Q: How can a nanobody hold a surface where hydrophobic side chains lie among charged ones, across helices, strands and a loop? That is the problem at this site on a bacterial DUF5615 family PIN-like protein.

Target: MKFLIDECLSPDLVAIARRKGFYESTHITWLGLQSASDWTIVPRAVEDGYVIVTNNTTDFTSLVERETIHAGLVCLNIEPAHMSLNSQKCLFEYALEQLQGEEPINEVLDITLTDKGIRAVRYEWPSRS

Starting nanobody: QVQLVESGGGSVQAGGSLRLSCAASGSISSFYVLGWFRQAPGKEREGVAALDVKYNFPYYANSVKGRFTVSLDNAKNTVYLQMNSLKPEDTALYYCAATRSRIGLWLDPDRYDYWGQGTQVTVSA

Computed backbone of the complex, before any changes:
């Protein structure tokens, strides 16, 4: 399993992934895609088998919905008032614990700060019938 | 075996401040999350504040946000709850709690493994 960290999130999240054994994980800026549109990034991430990590749930869920198969999407929903390097690291480590080393093929793991702490919702996307 | 001991409770008039302390008998850095809880007479125990130990990332119940601050002193093996602008509805028995598991629902008392005995806070009008 390998993660692609979106440019709005810190490259320090790559270090967390690599310490957990996901050595091929990288950041958008390390691929030279720091100004690329999401519609460019998502098909490449899907083709290369990356689990995408983003704080932009709406845009990325819409883009992966168009793919027949994707390696998964991890959404870290952090409000601006709580946005920090430490909040990103905290939520990302929580997300990795929820995955338990299993690639979330055709799934979204949605992590959100709530009034009781961190909420995790995991669902198939796009939905099957 | 880890023990948590709260102190610093007492009586104060509305608008006052108190600082609660929670001393751990073992290394406090061995926990993932530390929490402060309270229970008023006839009510369920409720989460007040929590702290991710590794990242020093605090979280607060909406009822105390902006008034209470949780902090950690690793050298003293102690977690603190600074309570400012106290209100009569803050009157409760306050508990320190900890877990060695990375949990998501930080203000849920059922997620915590280690508990102190509590310290009373009374806020008079």

A: It has to balance packing, hydrogen bonds and charge. All structures here, and all verdicts on binding, are computed rather than measured. Numbering runs sequentially along each chain, with no antibody scheme. Each step mutates the template, the best design so far.

Q: The nanobody's CDR2 residue Tyr55 packs against target Lys89, Cys90 and Glu93, and hydrogen-bonds to Glu93 and, by backbone, to Asn86. Would Tyr55→Thr mature affinity?

A: No, predicted affinity erodes, and no reliable pose emerges. Threonine probably cannot replace the ring's reach in this setting.

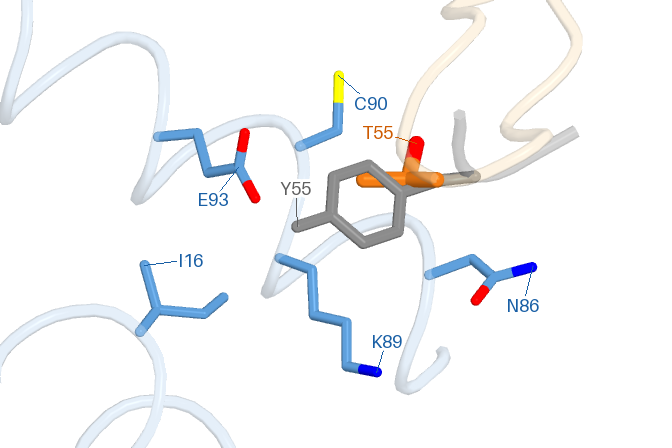
Tyr55→Thr beside target Lys89, Cys90 and Glu93, with the old side chain gray, the new one orange and target residues blue. In every panel, a dashed line is a polar contact in that particular model; the discussion ignores those that don't recur across predictions.

Q: In CDR3, Arg102 salt-bridges target Glu93, Ile103 grazes Tyr94, and Trp106 rests on Cys90 and Ile118. Would Arg102→Asp, Ile103→Asp and Trp106→Asn tighten or loosen the grip?

A: Loosen it, by prediction, leaving the placement uncertain. Acids near target glutamates and the loss of a large ring are both plausible causes.

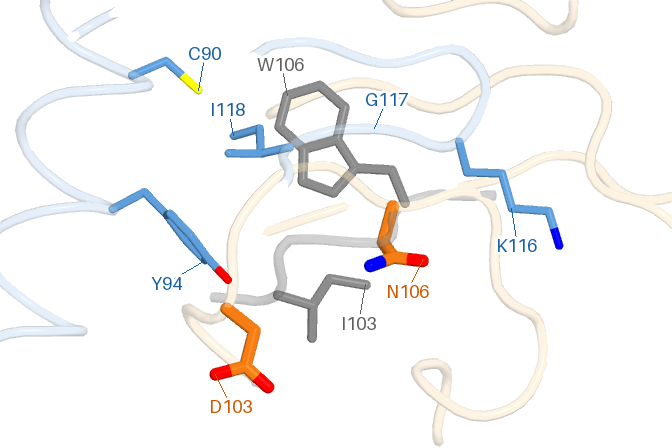
Trp106→Asn and Ile103→Asp laid onto the template's pose, near target Cys90, Tyr94 and Ile118.

Q: CDR2's Tyr59 hydrogen-bonds to the backbone of target Thr114 and Asp115, and lies along Asp115, Lys116 and Gly117. Is Tyr59→Leu favourable or unfavourable?

A: Favourable, as modelled, so it enters the template. Leu59 packs on Gly117, as nanobody Trp106 now does, and nanobody Asn62 hydrogen-bonds to Asp115. A smaller side chain may let its neighbours settle against the target loop.

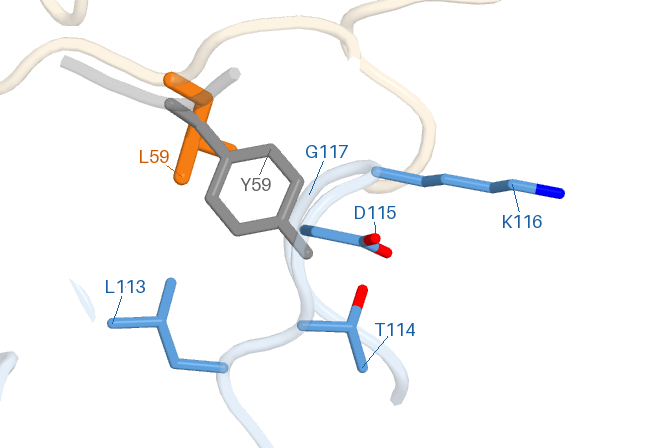
Tyr59→Leu beside target Thr114, Asp115, Lys116 and Gly117.

Q: The side chain of CDR3's Leu107 only brushes target Asp115 and Lys116. Does Leu107→Phe weaken or strengthen binding?

A: It strengthens predicted binding and is kept. Phe107 packs against Lys116, although Asn62 loses its hydrogen bond and Trp106 its contact with Ile118. The flat ring probably suits lysine's long hydrocarbon stem.

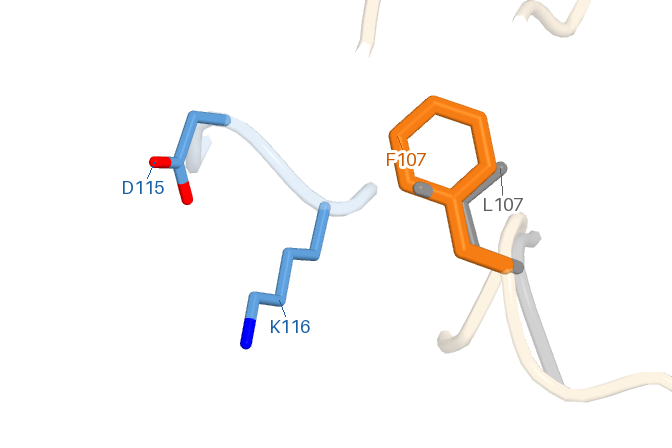
Leu107→Phe beside target Asp115 and Lys116.

Q: Arg102 now salt-bridges target Glu93 and Glu97 and packs on Tyr94, but sits near the like-charged Lys20. Would Arg102→Ile bind better or worse than the template?

A: Worse, in the prediction. Ile102 contacts Cys90, Tyr94 and Ile118, and nanobody Phe57 reaches Cys90. Here that packing apparently cannot repay the lost salt bridges.

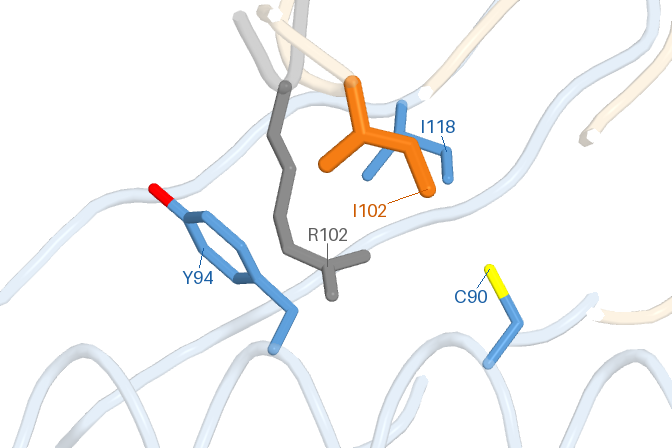
Arg102→Ile near target Cys90, Tyr94 and Ile118, with the old binder laid onto the new pose.

Q: CDR2's Asp52 rests on target Cys90, Tyr55 spans Asn86 to Glu93, and Arg102 pairs with the glutamates. Would Asp52→Ile, Tyr55→Ser and Arg102→Ile mature affinity?

A: No, computed affinity falls sharply. Ile52 scarcely meets the target, Ser55 holds only Cys90, and Ile102 only Tyr94. Phe57 and Trp106 gain packing, but nanobody Lys54 loses its salt bridge to Glu93. Giving up so much polar contact may be the cost.

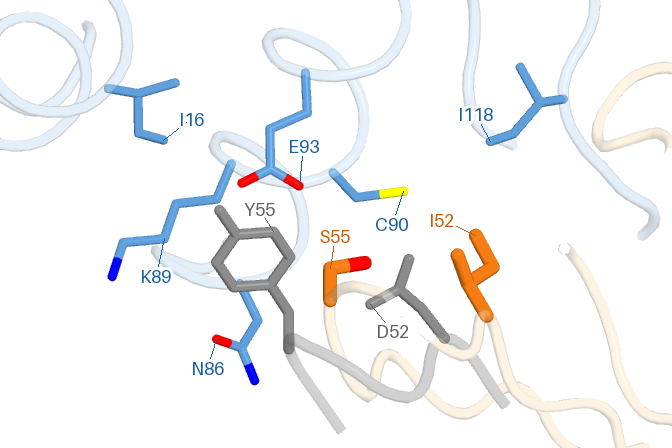
Tyr55→Ser and Asp52→Ile near target Asn86, Lys89, Cys90 and Glu93.

Q: CDR3's Ser101 has no steady target contact, while Tyr55 and Arg102 both engage Glu93. Would Tyr55→Ser, Ser101→Ala and Arg102→Ile tighten or loosen the grip?

A: The modelled grip loosens greatly, with no dependable pose. Removing both of those links to Glu93 is a possible explanation.

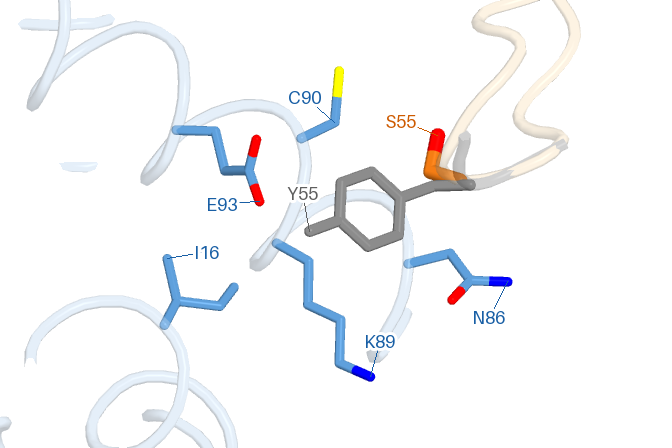
Tyr55→Ser laid onto the template's pose, near target Lys89, Cys90 and Glu93.

Q: Is Tyr55→Ser alone, replacing the ring that covers target Lys89, Cys90 and Glu93, favourable or unfavourable?

A: Strongly unfavourable, by prediction. The nanobody shifts, Ser55 just skims target Thr40, and the Lys54 salt bridge breaks. This template seems to need the ring to hold its position.

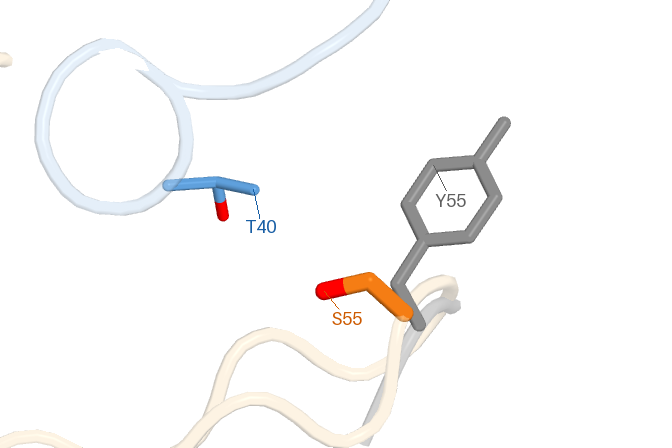
Tyr55→Ser near target Thr40, with the old binder laid onto the new pose.

Q: CDR2's Phe57 packs on target Ser87 and Leu113, CDR3's Gly104 shares a backbone hydrogen bond with Ile118, and Phe107 covers Lys116. Do Phe57→Gly, Gly104→Asp and Phe107→Trp weaken or strengthen binding?

A: Predicted binding weakens greatly, and no convincing complex forms. Lost packing at 57 or crowding at 104 or 107 could each be responsible.

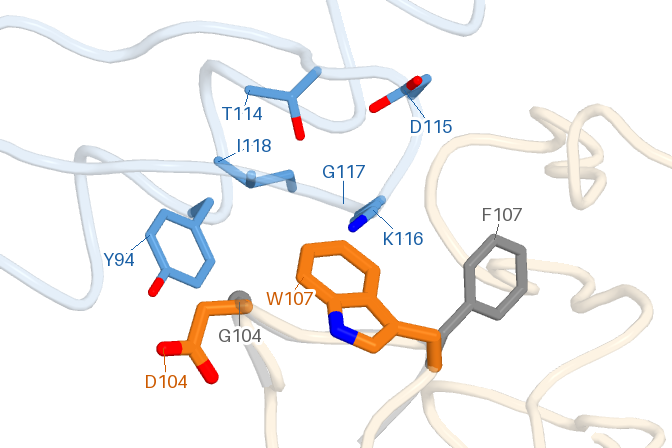
Gly104→Asp and Phe107→Trp laid onto the template's pose, near target Lys116 and Ile118.

Q: With Phe107 lying against target Lys116, would Phe107→Glu bind better or worse?

A: Far worse, as computed, with no trustworthy pose. Glutamate could in principle pair with lysine, but nonpolar packing seems to matter more here, and target Asp115 may repel it.

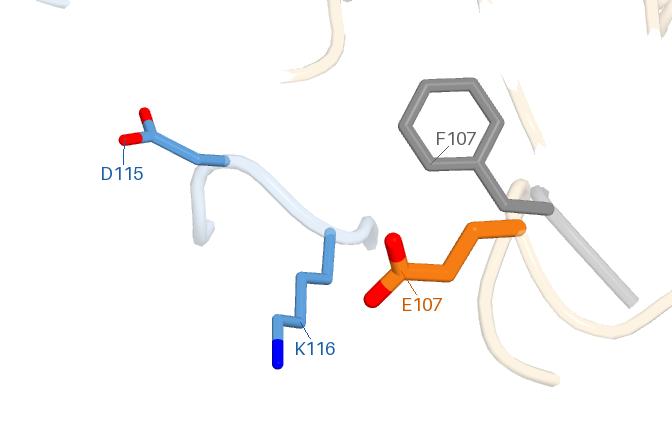
Phe107→Glu beside target Asp115 and Lys116.

Q: Asp52 touches target Cys90, Gly104 bonds to Ile118's backbone, and Trp106 packs on Cys90 and Gly117 while bonding to Lys116's backbone. Would Asp52→Leu, Gly104→Leu and Trp106→Leu mature affinity?

A: No, predicted affinity drops steeply and the pose is unresolved. A side chain at 104 may obstruct the backbone pairing, and leucine covers less than tryptophan, but no mutation is isolated.

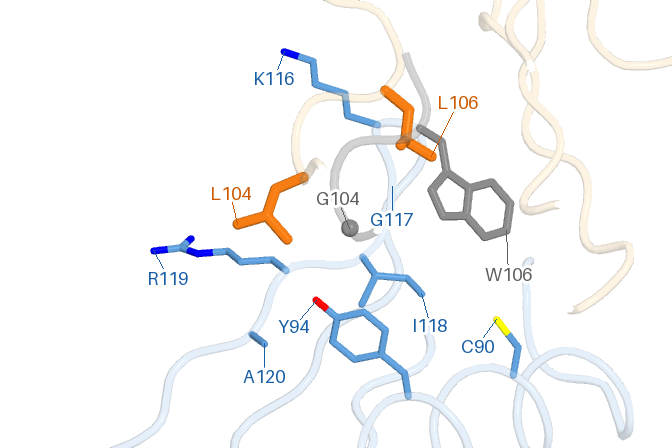
Gly104→Leu and Trp106→Leu near target Cys90, Lys116, Gly117 and Ile118.

Q: Asp52 meets target Cys90, Leu59 meets Gly117, and Arg102 bridges Glu93 and Glu97. Would Asp52→Tyr, Leu59→Tyr and Arg102→Phe tighten or loosen the grip?

A: Loosen it considerably, in the model. Tyr52 packs on Cys90, Tyr59 stretches from His82 to Asp115 and hydrogen-bonds to Thr114's backbone, and Phe102 lies on Glu93, Tyr94 and Glu97. Phe57 and Trp106 also gain contacts. Losing the arginine's salt bridges and Phe107's hold on Lys116 may outweigh all that.

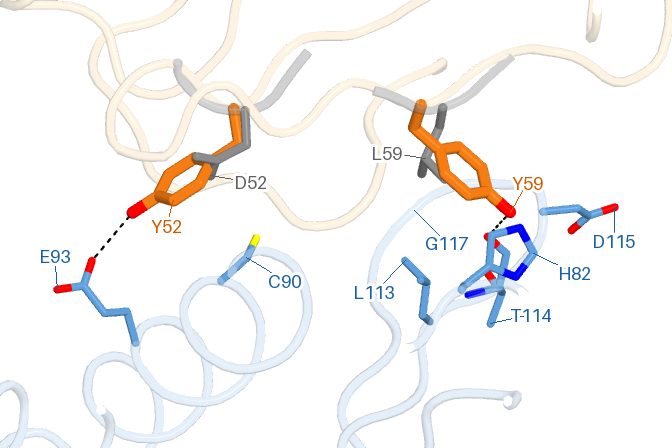
Leu59→Tyr and Asp52→Tyr near target His82, Cys90, Thr114 and Asp115.

Q: Tyr55 covers target Asn86, Lys89, Cys90 and Glu93, Ser101 has no stable partner, and Arg102 holds its salt bridges. Are Tyr55→Trp, Ser101→Ala and Arg102→Ile favourable or unfavourable?

A: Favourable in the prediction, and all three join the template. Trp55 keeps the hydrogen bonds to Asn86 and Glu93 and extends to Ile16. Ala101 stays uninvolved, Ile102 packs on Tyr94 and Glu97, and Trp106 regains Ile118. The same combination with Ser55 ranks far below the previous template, so the larger ring probably helps offset the lost arginine.

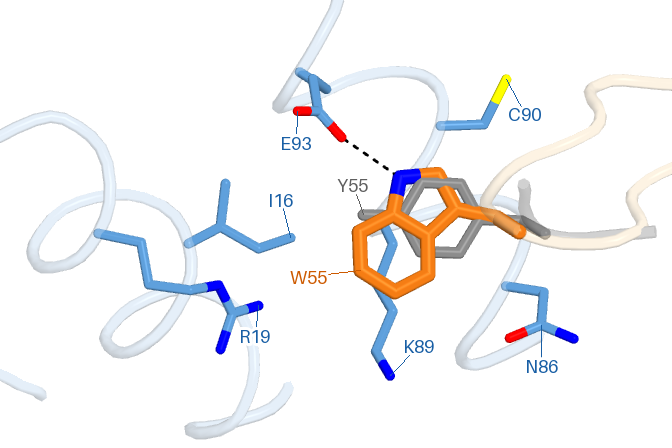
Tyr55→Trp beside target Ile16, Asn86, Lys89, Cys90 and Glu93.

Q: Asp52 sits on target Cys90, Trp55 reaches from Ile16 to Glu93, and CDR3's Leu105 grazes Lys116. Do Asp52→Ile, Trp55→Ser and Leu105→Glu weaken or strengthen binding?

A: They strengthen predicted binding and are carried forward. Ile52 packs on Cys90, Ser55 on Lys89 and Cys90, and Phe57 adds Asn86 and Cys90. However, Leu59 loses packing, and Lys54 leaves its salt bridge and nears the like-charged Lys20. The contacts do not fully explain the gain. Glu105 is absent from every earlier Ser55 variant and might complement Lys116's charge, but it barely reaches that residue and is never tested alone.

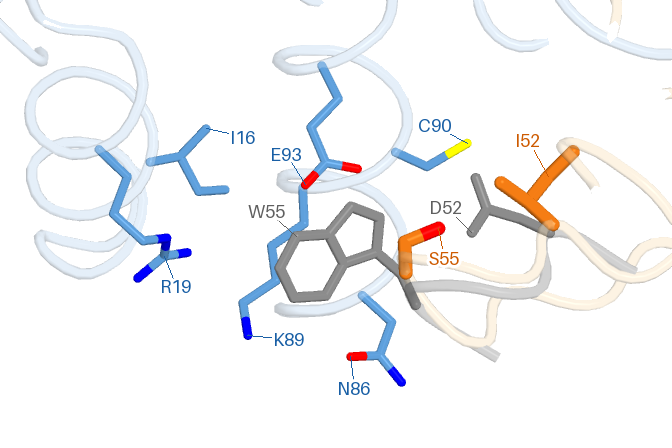
Trp55→Ser and Asp52→Ile near target Asn86, Lys89, Cys90 and Glu93.

Q: Phe57 now covers target Asn86, Ser87, Cys90 and Leu113, while Ile103 brushes Tyr94 and Glu105 brushes Lys116. Would Phe57→Pro, Ile103→Leu and Glu105→Phe bind better or worse?

A: Far worse, by prediction, without a credible pose. Proline removes a well-packed ring and may distort CDR2, though the other mutations could contribute.

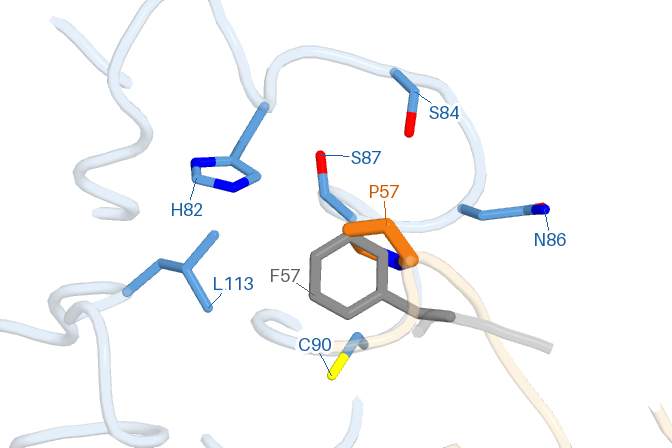
Phe57→Pro laid onto the template's pose, near target Asn86, Ser87, Cys90 and Leu113.

Q: Which design is best overall?

A: The one carrying Ile52, Ser55, Leu59, Ala101, Ile102, Glu105 and Phe107. Its interface is confidently modelled, and it is predicted to bind far better than the start.

Final nanobody: QVQLVESGGGSVQAGGSLRLSCAASGSISSFYVLGWFRQAPGKEREGVAALIVKSNFPLYANSVKGRFTVSLDNAKNTVYLQMNSLKPEDTALYYCAATRAIIGEWFDPDRYDYWGQGTQVTVSA

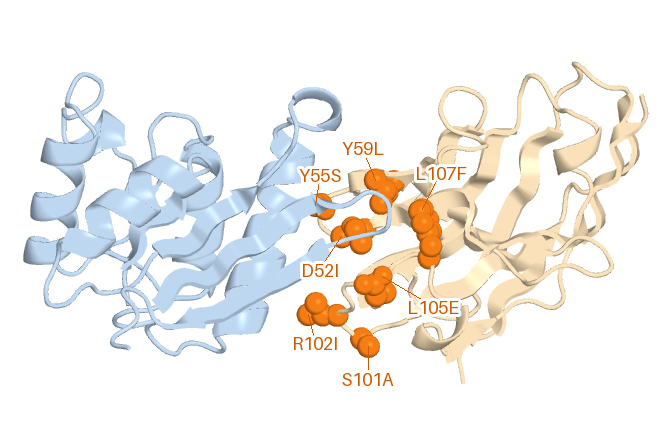
The final complex, with the target pale blue, the nanobody pale orange and side chains that differ from the start as orange spheres.

Q: What does this target want from a binder?

A: The predictions favour nonpolar cover around target Cys90 and Leu113, supplied by Ile52, Phe57 and Trp106, with backbone hydrogen bonds from Gly104 to Ile118 and from Trp106 to Lys116. Those residues change only in combinations, so their individual worth is inferred. Single mutations give firmer support to a compact leucine at 59 and a phenylalanine at 107 against Lys116.

Positions 55 and 102 depend on context. An aromatic ring at 55 and an arginine facing Glu93 and Glu97 suit the earlier templates, while serine and isoleucine are favoured there only with the right accompanying mutations. The predictions argue against an acid at 107, against shrinking 55 or removing Arg102 in isolation, and, less certainly, against adding a side chain at 104 or stripping the rings from 57 and 106.